User: What surface of the target does the binder cover?

Reply: The target is the bacterial UPF0102 protein DDW31_08605. The binder lies across one face of a helix and a nearby stretch of strand and loop, an area rich in arginine and lysine. All structures and outcomes here are computed, not measured.

User: The target sequence is MKRGEKGEEQAVNHLLEQGCRIAERNWRSGRKGEIDIIAYDGEVLVFVEVKTRSRGSLGGPLEAVTAAKRKQLTRLATDYLYRTGLYGRVDCRFDVVGIMSAPGGVKLEHIRDAFRG

The starting design, a 94-residue minibinder, is QKMKKTEKEREEIVKAVEKGHKELLELGDNPNAYIYVTLYVDGDSVFEVEMDVFEANGQRFLSVFVALGDDDGNTYIPIDEDGEIDVDEVDNLQ

Backbone model:
Amino acid sequence: MKRGEKGEEQAVNHLLEQGCRIAERNWRSGRKGEIDIIAYDGEVLVFVEVKTRSRGSLGGPLEAVTAAKRKQLTRLATDYLYRTGLYGRVDCRFDVVGIMSAPGGVKLEHIRDAFRG
Amino acid sequence: QKMKKTEKEREEIVKAVEKGHKELLELGDNPNAYIYVTLYVDGDSVFEVEMDVFEANGQRFLSVFVALGDDDGNTYIPIDEDGEIDVDEVDNLQ
Repeated sequence: MKRGEKGEEQAVNHLLEQGCRIAERNWRSGRKGEIDIIAYDGEVLVFVEVKTRSRGSLGGPLEAVTAAKRKQLTRLATDYLYRTGLYGRVDCRFDVVGIMSAPGGVKLEHIRDAFRG
Repeated sequence: QKMKKTEKEREEIVKAVEKGHKELLELGDNPNAYIYVTLYVDGDSVFEVEMDVFEANGQRFLSVFVALGDDDGNTYIPIDEDGEIDVDEVDNLQ
């Protein structure tokens, strides 16, 4: 399993442990891109970006999602909402799940409501 | 924020949308059909346009995606009962 796929599986397992329900994985919209995980946290629809990092960054939390990535994810989320008939009918948020490899194992950080779309 | 475009660029996008909409409706039975075109305006302006039709909550929509370099936008244009669209919705690309 490639590193990204293993990290995504860990993110899915974490979301399930938090009581979320997985709606989609790797949801793609034509040439516009892909959303890593779409999940429900209760009645809130959550669009999740999974990021993996090596140990040795300055001990910091997850890197901020770039402005370009925020714009892309917002457009993809809007596209999903339209195509599923949920636009204007569901509360949404954007989360980031970071997976960091370390000699002692894997650490996971979940930033809820990481940015507004 | 709306994608900036000249009047001539807007006109070419509208033409592509009108043509693509009609072609997509003629393809009616293929839910995965989409149209992708490249528009060259004034020599150096290259727009990429992607369109498809989908239905949600009993309402058909024409999805219009337009890109110019790193700038892009989407709009979702309702298709009425006669199969017509309001092409002025192209001005609402976001």

The first round is Phe54Gln. The binder's Phe54, on its second strand, rests against the target's Tyr82 and Arg83. Which way is affinity predicted to shift?

Reply: Sharply downward. No reliable bound arrangement emerges, so there are no new contacts to describe. A flexible amide probably cannot replace a broad ring against those side chains.

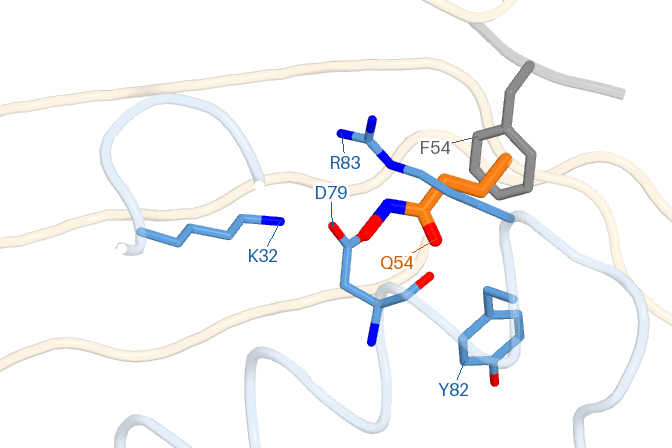
Phe54Gln near the target's Lys32, Asp79, Tyr82 and Arg83, with the old side chain gray, the new one orange and target residues blue. Only one of the repeated predictions is pictured each time, with dashes for its possible hydrogen bonds; some don't hold up in repeat predictions, and the text doesn't count them.

User: Tyr36, on the first strand, leans on the target's Arg31. Where does predicted binding move with Tyr36Asp?

Reply: Far down, again without a trustworthy placement. Aspartate complements arginine's charge, but likely offers too little surface for it to lie on.

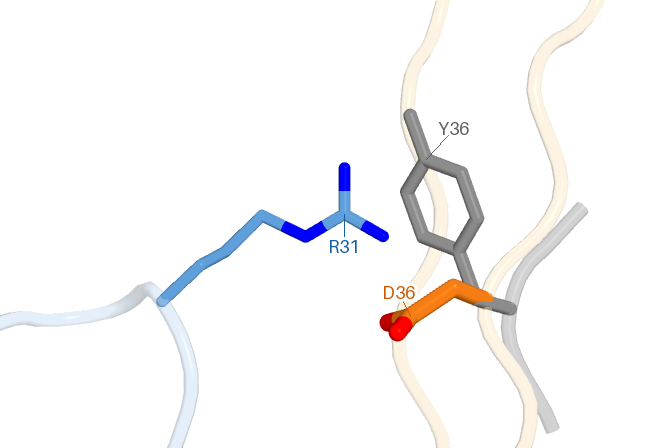
Tyr36Asp beside the target's Arg31.

User: Does Phe54Met, replacing the ring against the target's Tyr82 and Arg83, loosen the predicted hold?

Reply: Yes, greatly, and the complex is left uncertain. Methionine is hydrophobic too, so the ring's flat, rigid shape seems to matter.

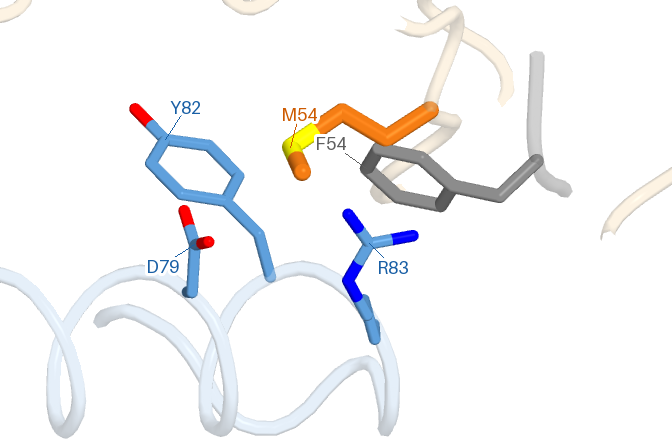
Phe54Met with the target's Asp79, Tyr82 and Arg83.

User: Asp72, on the fourth strand, forms a salt bridge with the target's Arg75. Is Asp72Ala predicted to be the better binder?

Reply: Yes, by a wide margin, and it becomes the current lead. Ala72 only grazes Arg75. The contacts do not explain the gain, though removing an aspartate may ease repulsion within this very acidic binder.

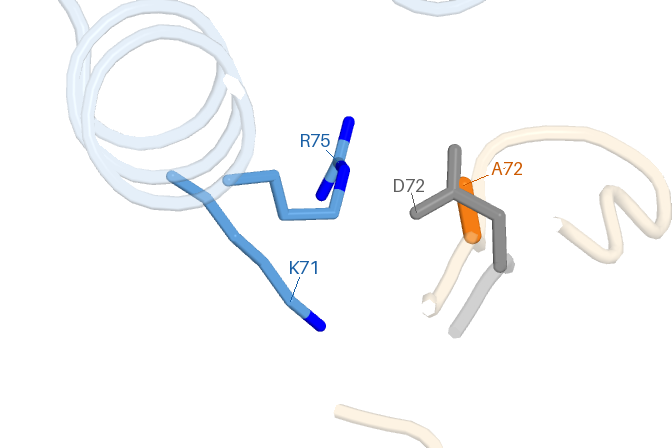
Asp72Ala near the target's Lys71 and Arg75.

User: Tyr36 meets the target's Arg31, while Phe65, on the third strand, lies against Arg31 and Lys32. Could Tyr36Glu + Phe65Tyr boost binding?

Reply: No, predicted binding falls steeply. Glu36 forms a salt bridge with Arg31, and Tyr65 keeps both contacts. Losing the ring at 36 is a plausible cause, but this round cannot separate the edits.

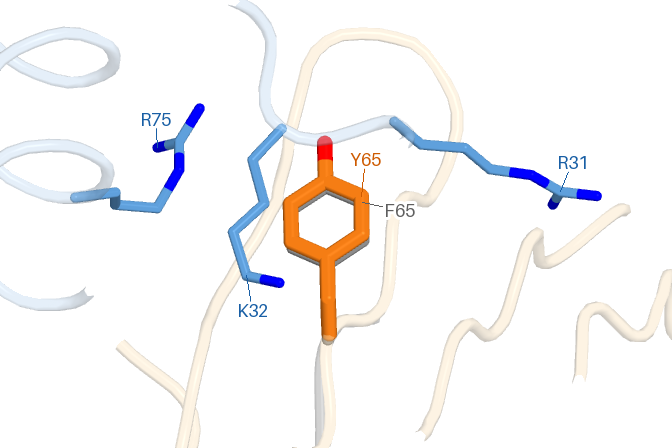
Phe65Tyr with the target's Arg31, Lys32 and Arg75.

User: Val66, also on the third strand, has no lasting target contact. Which way should Val66Ile shift affinity?

Reply: Downward, in the prediction. Ile66 also stays off the target. The binder's Tyr34 and Glu50 gain contacts along the target's Gly30 to Lys32, while its Phe61 and Asn74 lose theirs with Tyr82, Lys32 and Arg75. The extra bulk may alter how the sheet sits.

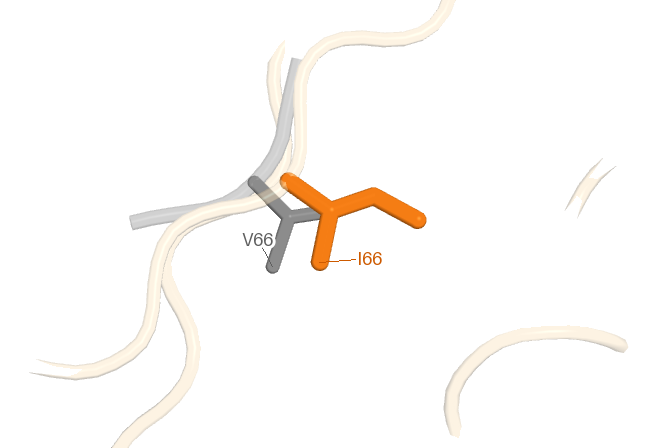
Val66Ile, with no target residue near enough to draw.

User: Asn74, on the fourth strand, presses against the target's Lys32 and Arg75. Where does modelled binding go with Asn74Ser?

Reply: Upward, so the edit joins Asp72Ala in the current lead. Serine just brushes those residues, and the backbone of the binder's Ala72 gains a hydrogen bond to Arg75. A smaller side chain may let the strand settle closer.

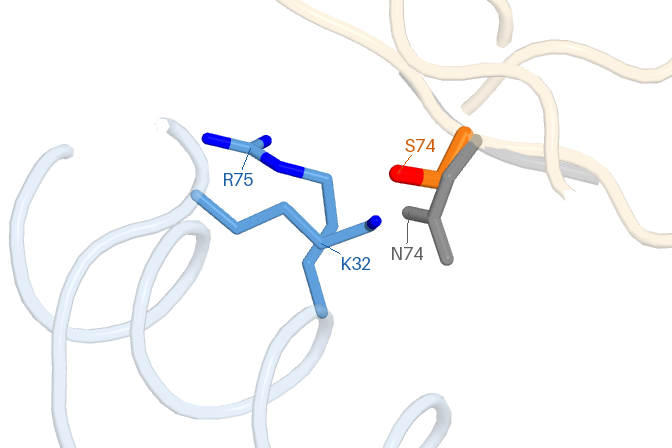
Asn74Ser near the target's Lys32 and Arg75.

User: Does Phe65Tyr alone, changing the ring against the target's Arg31 and Lys32, weaken the predicted hold?

Reply: No, it is about the same, and the current lead stays. Tyrosine makes the same contacts, so its hydroxyl appears tolerated. That points to Tyr36Glu in the earlier pair, although the lead has since changed.

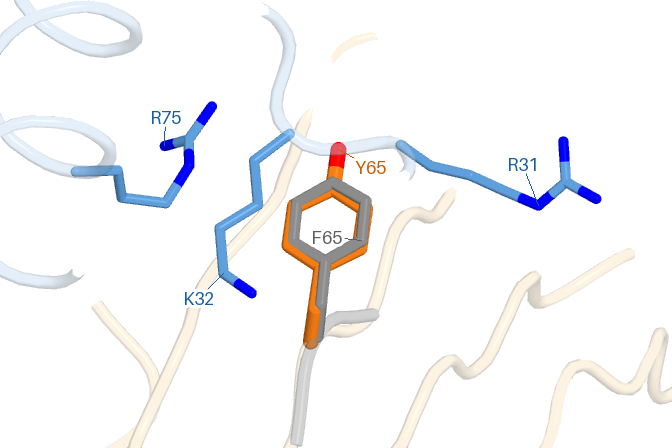
Phe65Tyr beside the target's Arg31, Lys32 and Arg75.

User: Glu55, on the second strand, has no regular target contact, and Asn57, in the following loop, hydrogen-bonds to the backbone of the target's Gly85. Is Glu55Phe + Asn57Glu predicted to bind better?

Reply: No, worse. Phe55 finds no steady partner. Glu57 still touches Gly85 and gains a salt bridge with the target's Arg89, but loses the backbone bond. Either edit could be responsible.

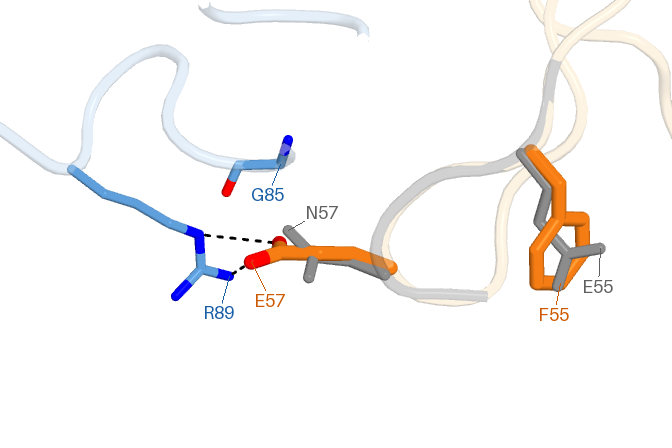
Glu55Phe + Asn57Glu with the target's Gly85 and Arg89.

User: Tyr36 still rests on the target's Arg31. Could Tyr36Asp boost binding in the current lead?

Reply: No, a large loss is predicted. This time the contacts are discernible: the binder's Asp36 and Glu48 both form salt bridges with Arg31. Charge pairing apparently cannot make up for the ring.

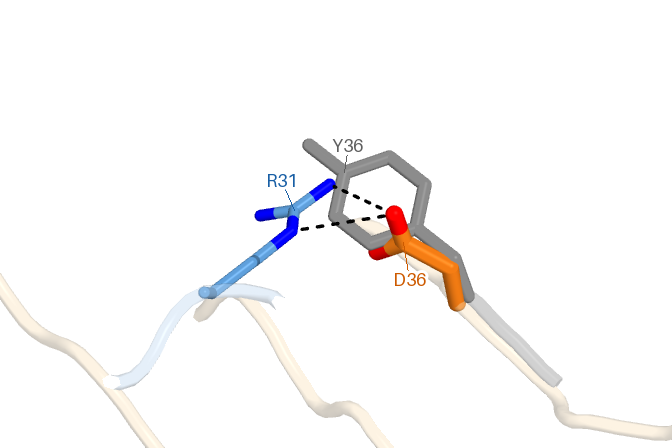
Tyr36Asp next to the target's Arg31.

User: Glu50, on the second strand, lies against the target's Arg31 and hydrogen-bonds to its backbone. Predict the direction of affinity with Glu50Gln.

Reply: It likely drops. Gln50 keeps the hydrogen bond, but neither it nor the binder's Phe65 nestles against Arg31 any longer. The negative charge may help position that arginine.

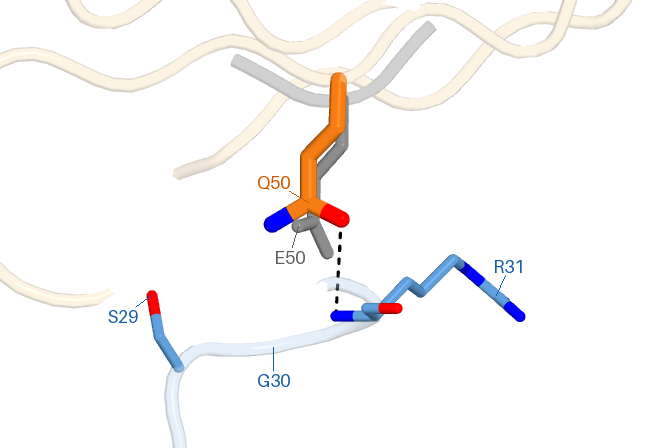
Glu50Gln with the target's Ser29, Gly30 and Arg31.

User: Ser63, on the third strand, hydrogen-bonds to the target's Arg83, and Phe65 covers Arg31 and Lys32. Which way does predicted binding move with Ser63Ala + Phe65Lys?

Reply: Down. Ala63 hardly reaches Arg83. Lys65 hydrogen-bonds to the target's Ser29 and pairs with Asp79, but brings positive charge near Arg83. The binder's Asp71 also loses its salt bridge with the target's Lys71. Any of these changes may contribute.

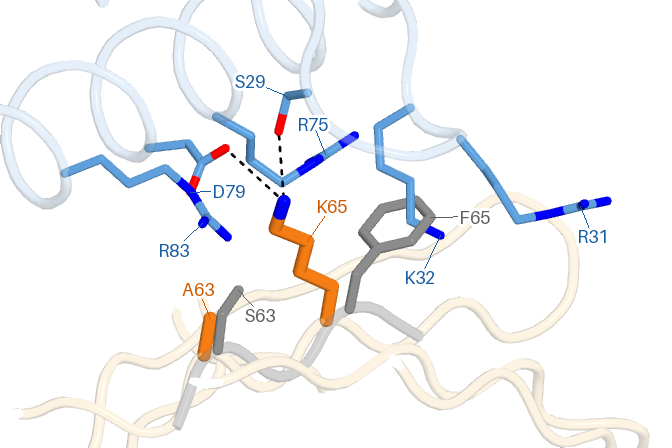
Ser63Ala + Phe65Lys among the target's Ser29, Arg31, Lys32, Arg75, Asp79 and Arg83.

User: Gln1, at the binder's tip, skims the target's Lys71. Does Gln1Ser reduce the modelled hold?

Reply: No, it is essentially unaffected, and the edit is not kept. Serine's contact is equally faint, suggesting this position contributes little.

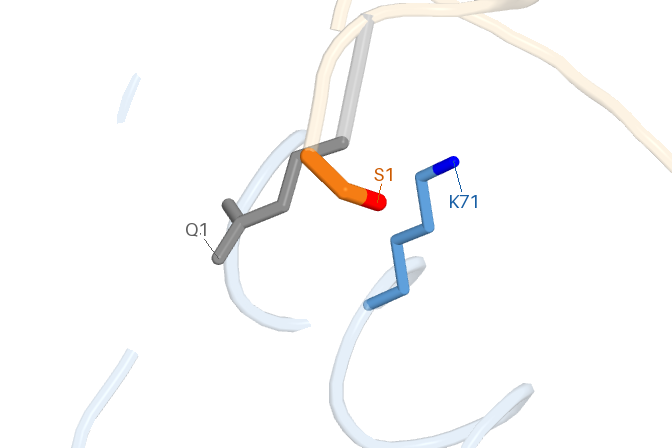
Gln1Ser near the target's Lys71.

User: Ala56, on the second strand, lightly touches the target's Tyr82, Arg83 and Gly85. Is Ala56Thr predicted to be better?

Reply: No, worse, even though threonine contacts Gly85 and hydrogen-bonds to its backbone. The contacts give no clear reason; the branched side chain may crowd the end of the target's helix.

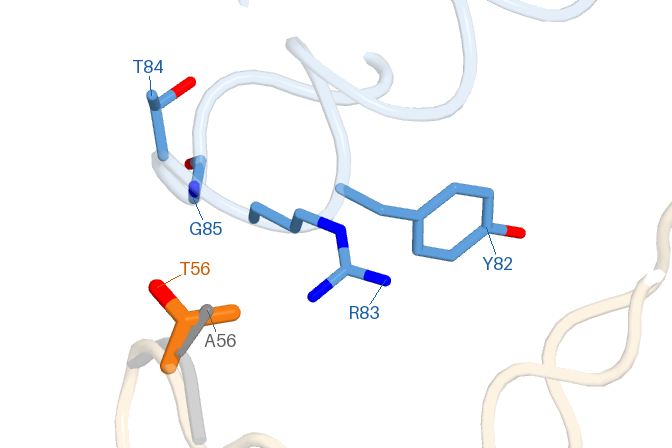
Ala56Thr with the target's Tyr82, Arg83, Thr84 and Gly85.

User: Phe65 contacts the target's Arg31 and Lys32. Tyr76, on the fourth strand, lies on the target's Asp79 and Tyr82 and hydrogen-bonds to Asp79. Could Phe65Gln + Tyr76Phe boost binding?

Reply: No, it is expected to weaken. Gln65 hydrogen-bonds to the target's Ser29 and Asp79 and still meets Lys32, but leaves Arg31. Phe76 covers Thr78, Asp79 and Tyr82 but cannot donate a hydrogen bond. Either loss could matter.

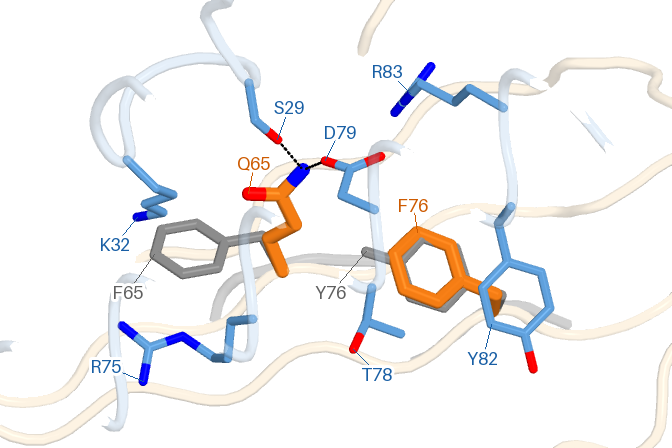
Phe65Gln + Tyr76Phe among the target's Ser29, Lys32, Arg75, Thr78, Asp79, Tyr82 and Arg83.

User: Tyr36 supports the target's Arg31, and Ser74 grazes Lys32 and Arg75. Which way is affinity expected to shift with Tyr36Phe + Ser74Asp?

Reply: Downward. Phe36 keeps its contact, and Asp74 forms salt bridges with Lys32 and Arg75. The binder's Phe65 also reaches Arg75, and its Tyr76 hydrogen-bonds to Lys32. Stripping water from the aspartate may cost more than these return, or the hydroxyl at 36 may matter.

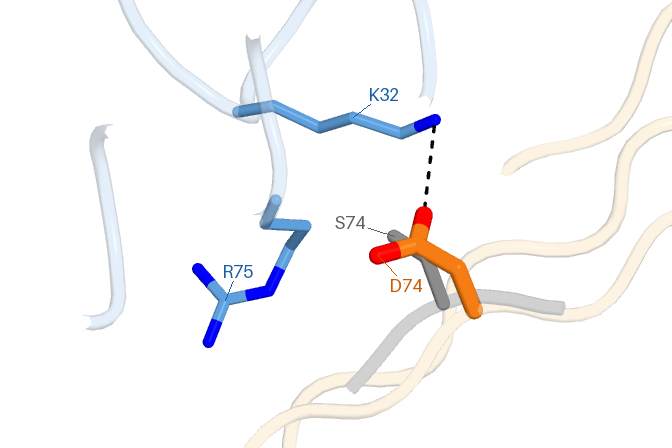
Ser74Asp with the target's Lys32 and Arg75.

User: Phe54 still sits against the target's Tyr82 and Arg83. Where does predicted binding go with Phe54Gln in the current lead?

Reply: Steeply down, with no dependable bound arrangement. The gains elsewhere apparently do not make this ring dispensable.

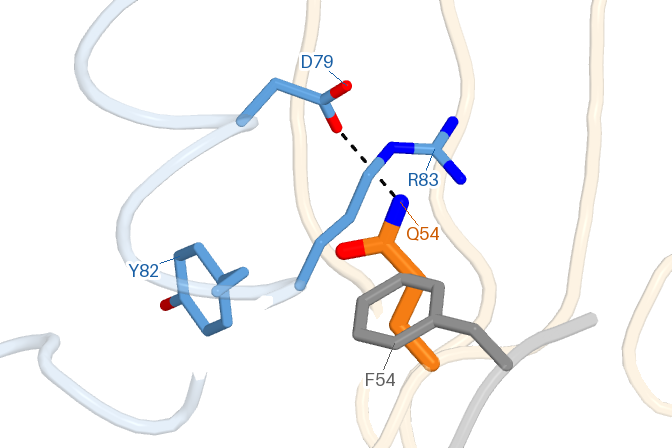
Phe54Gln beside the target's Asp79, Tyr82 and Arg83.

User: Leu27, in the first helix, has no steady target contact. Tyr76 rests on the target's Asp79 and Tyr82, hydrogen-bonding to Asp79. Does Leu27Lys + Tyr76Trp loosen the predicted hold?

Reply: No, it becomes firmer, and both edits enter the current lead. Lys27 stays off the target. Trp76 spans Thr78, Asp79 and Tyr82 and keeps a hydrogen bond to Asp79. The binder's Glu50, Ser63 and Ser74 gain contacts with the target's Gly30, Lys32 and Arg75, respectively. Tryptophan's larger ring plausibly helps, but Lys27 could contribute indirectly.

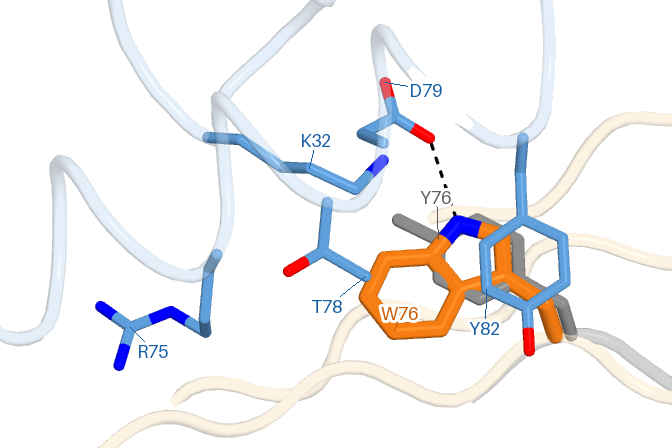
Tyr76Trp with the target's Lys32, Arg75, Thr78, Asp79 and Tyr82.

User: On the third strand, Phe61 touches the target's Tyr82, and Phe65 touches Arg31 and Lys32. Is Phe61Leu + Phe65Leu predicted to bind better?

Reply: No, worse. Both leucines keep those partners, and the binder's Asn57 gains contact with the target's Gly85. Flat rings may suit these partners better, though the two edits cannot be told apart.

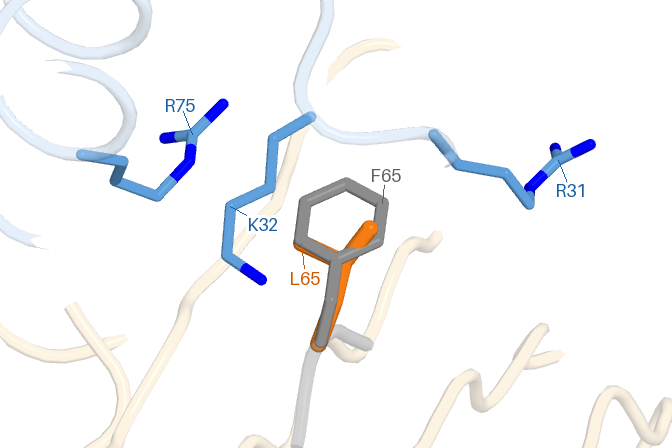
Phe65Leu near the target's Arg31, Lys32 and Arg75.

User: Which design is best overall?

Reply: The one carrying Leu27Lys + Asp72Ala + Asn74Ser + Tyr76Trp. It is predicted to bind far better than the start, with a confidently modelled interface.

Its sequence is QKMKKTEKEREEIVKAVEKGHKELLEKGDNPNAYIYVTLYVDGDSVFEVEMDVFEANGQRFLSVFVALGDDAGSTWIPIDEDGEIDVDEVDNLQ

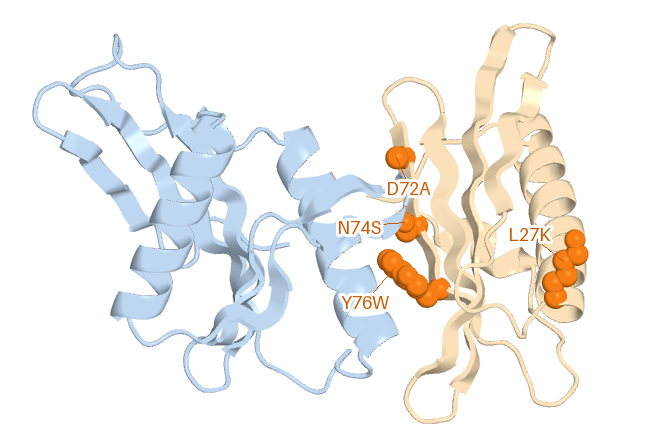
The whole final complex, with the target pale blue, the binder pale orange and the changed side chains as orange spheres.

User: What does this target want from a binder?

Reply: The predictions favor aromatic rings against its long, charged side chains and its exposed tyrosine. The clearest cases are the binder's Phe54, against the target's Tyr82 and Arg83, and Tyr36, against Arg31. Position 65 accepts phenylalanine or tyrosine over the target's Arg31 and Lys32. With less certainty, since these changed only in pairs, they favor Phe61 beside the target's Tyr82 and a large ring at 76 that can hydrogen-bond to Asp79.

Around the rings, the best design keeps the binder's Glu50 by the target's Arg31, Asp52 and Ser63 by Arg83, Asn57 by Gly85, and Asp71 by Lys71. Small, neutral side chains are favored at binder positions 72 and 74, facing the target's Arg75.

The predictions argue against giving up the rings at 36 and 54, neutralizing Glu50, or adding bulk at 56 or 66. They also caution against adding acids just because the target surface is basic: every variant that introduced one gained a salt bridge or lost a reliable placement, and all are predicted to bind worse.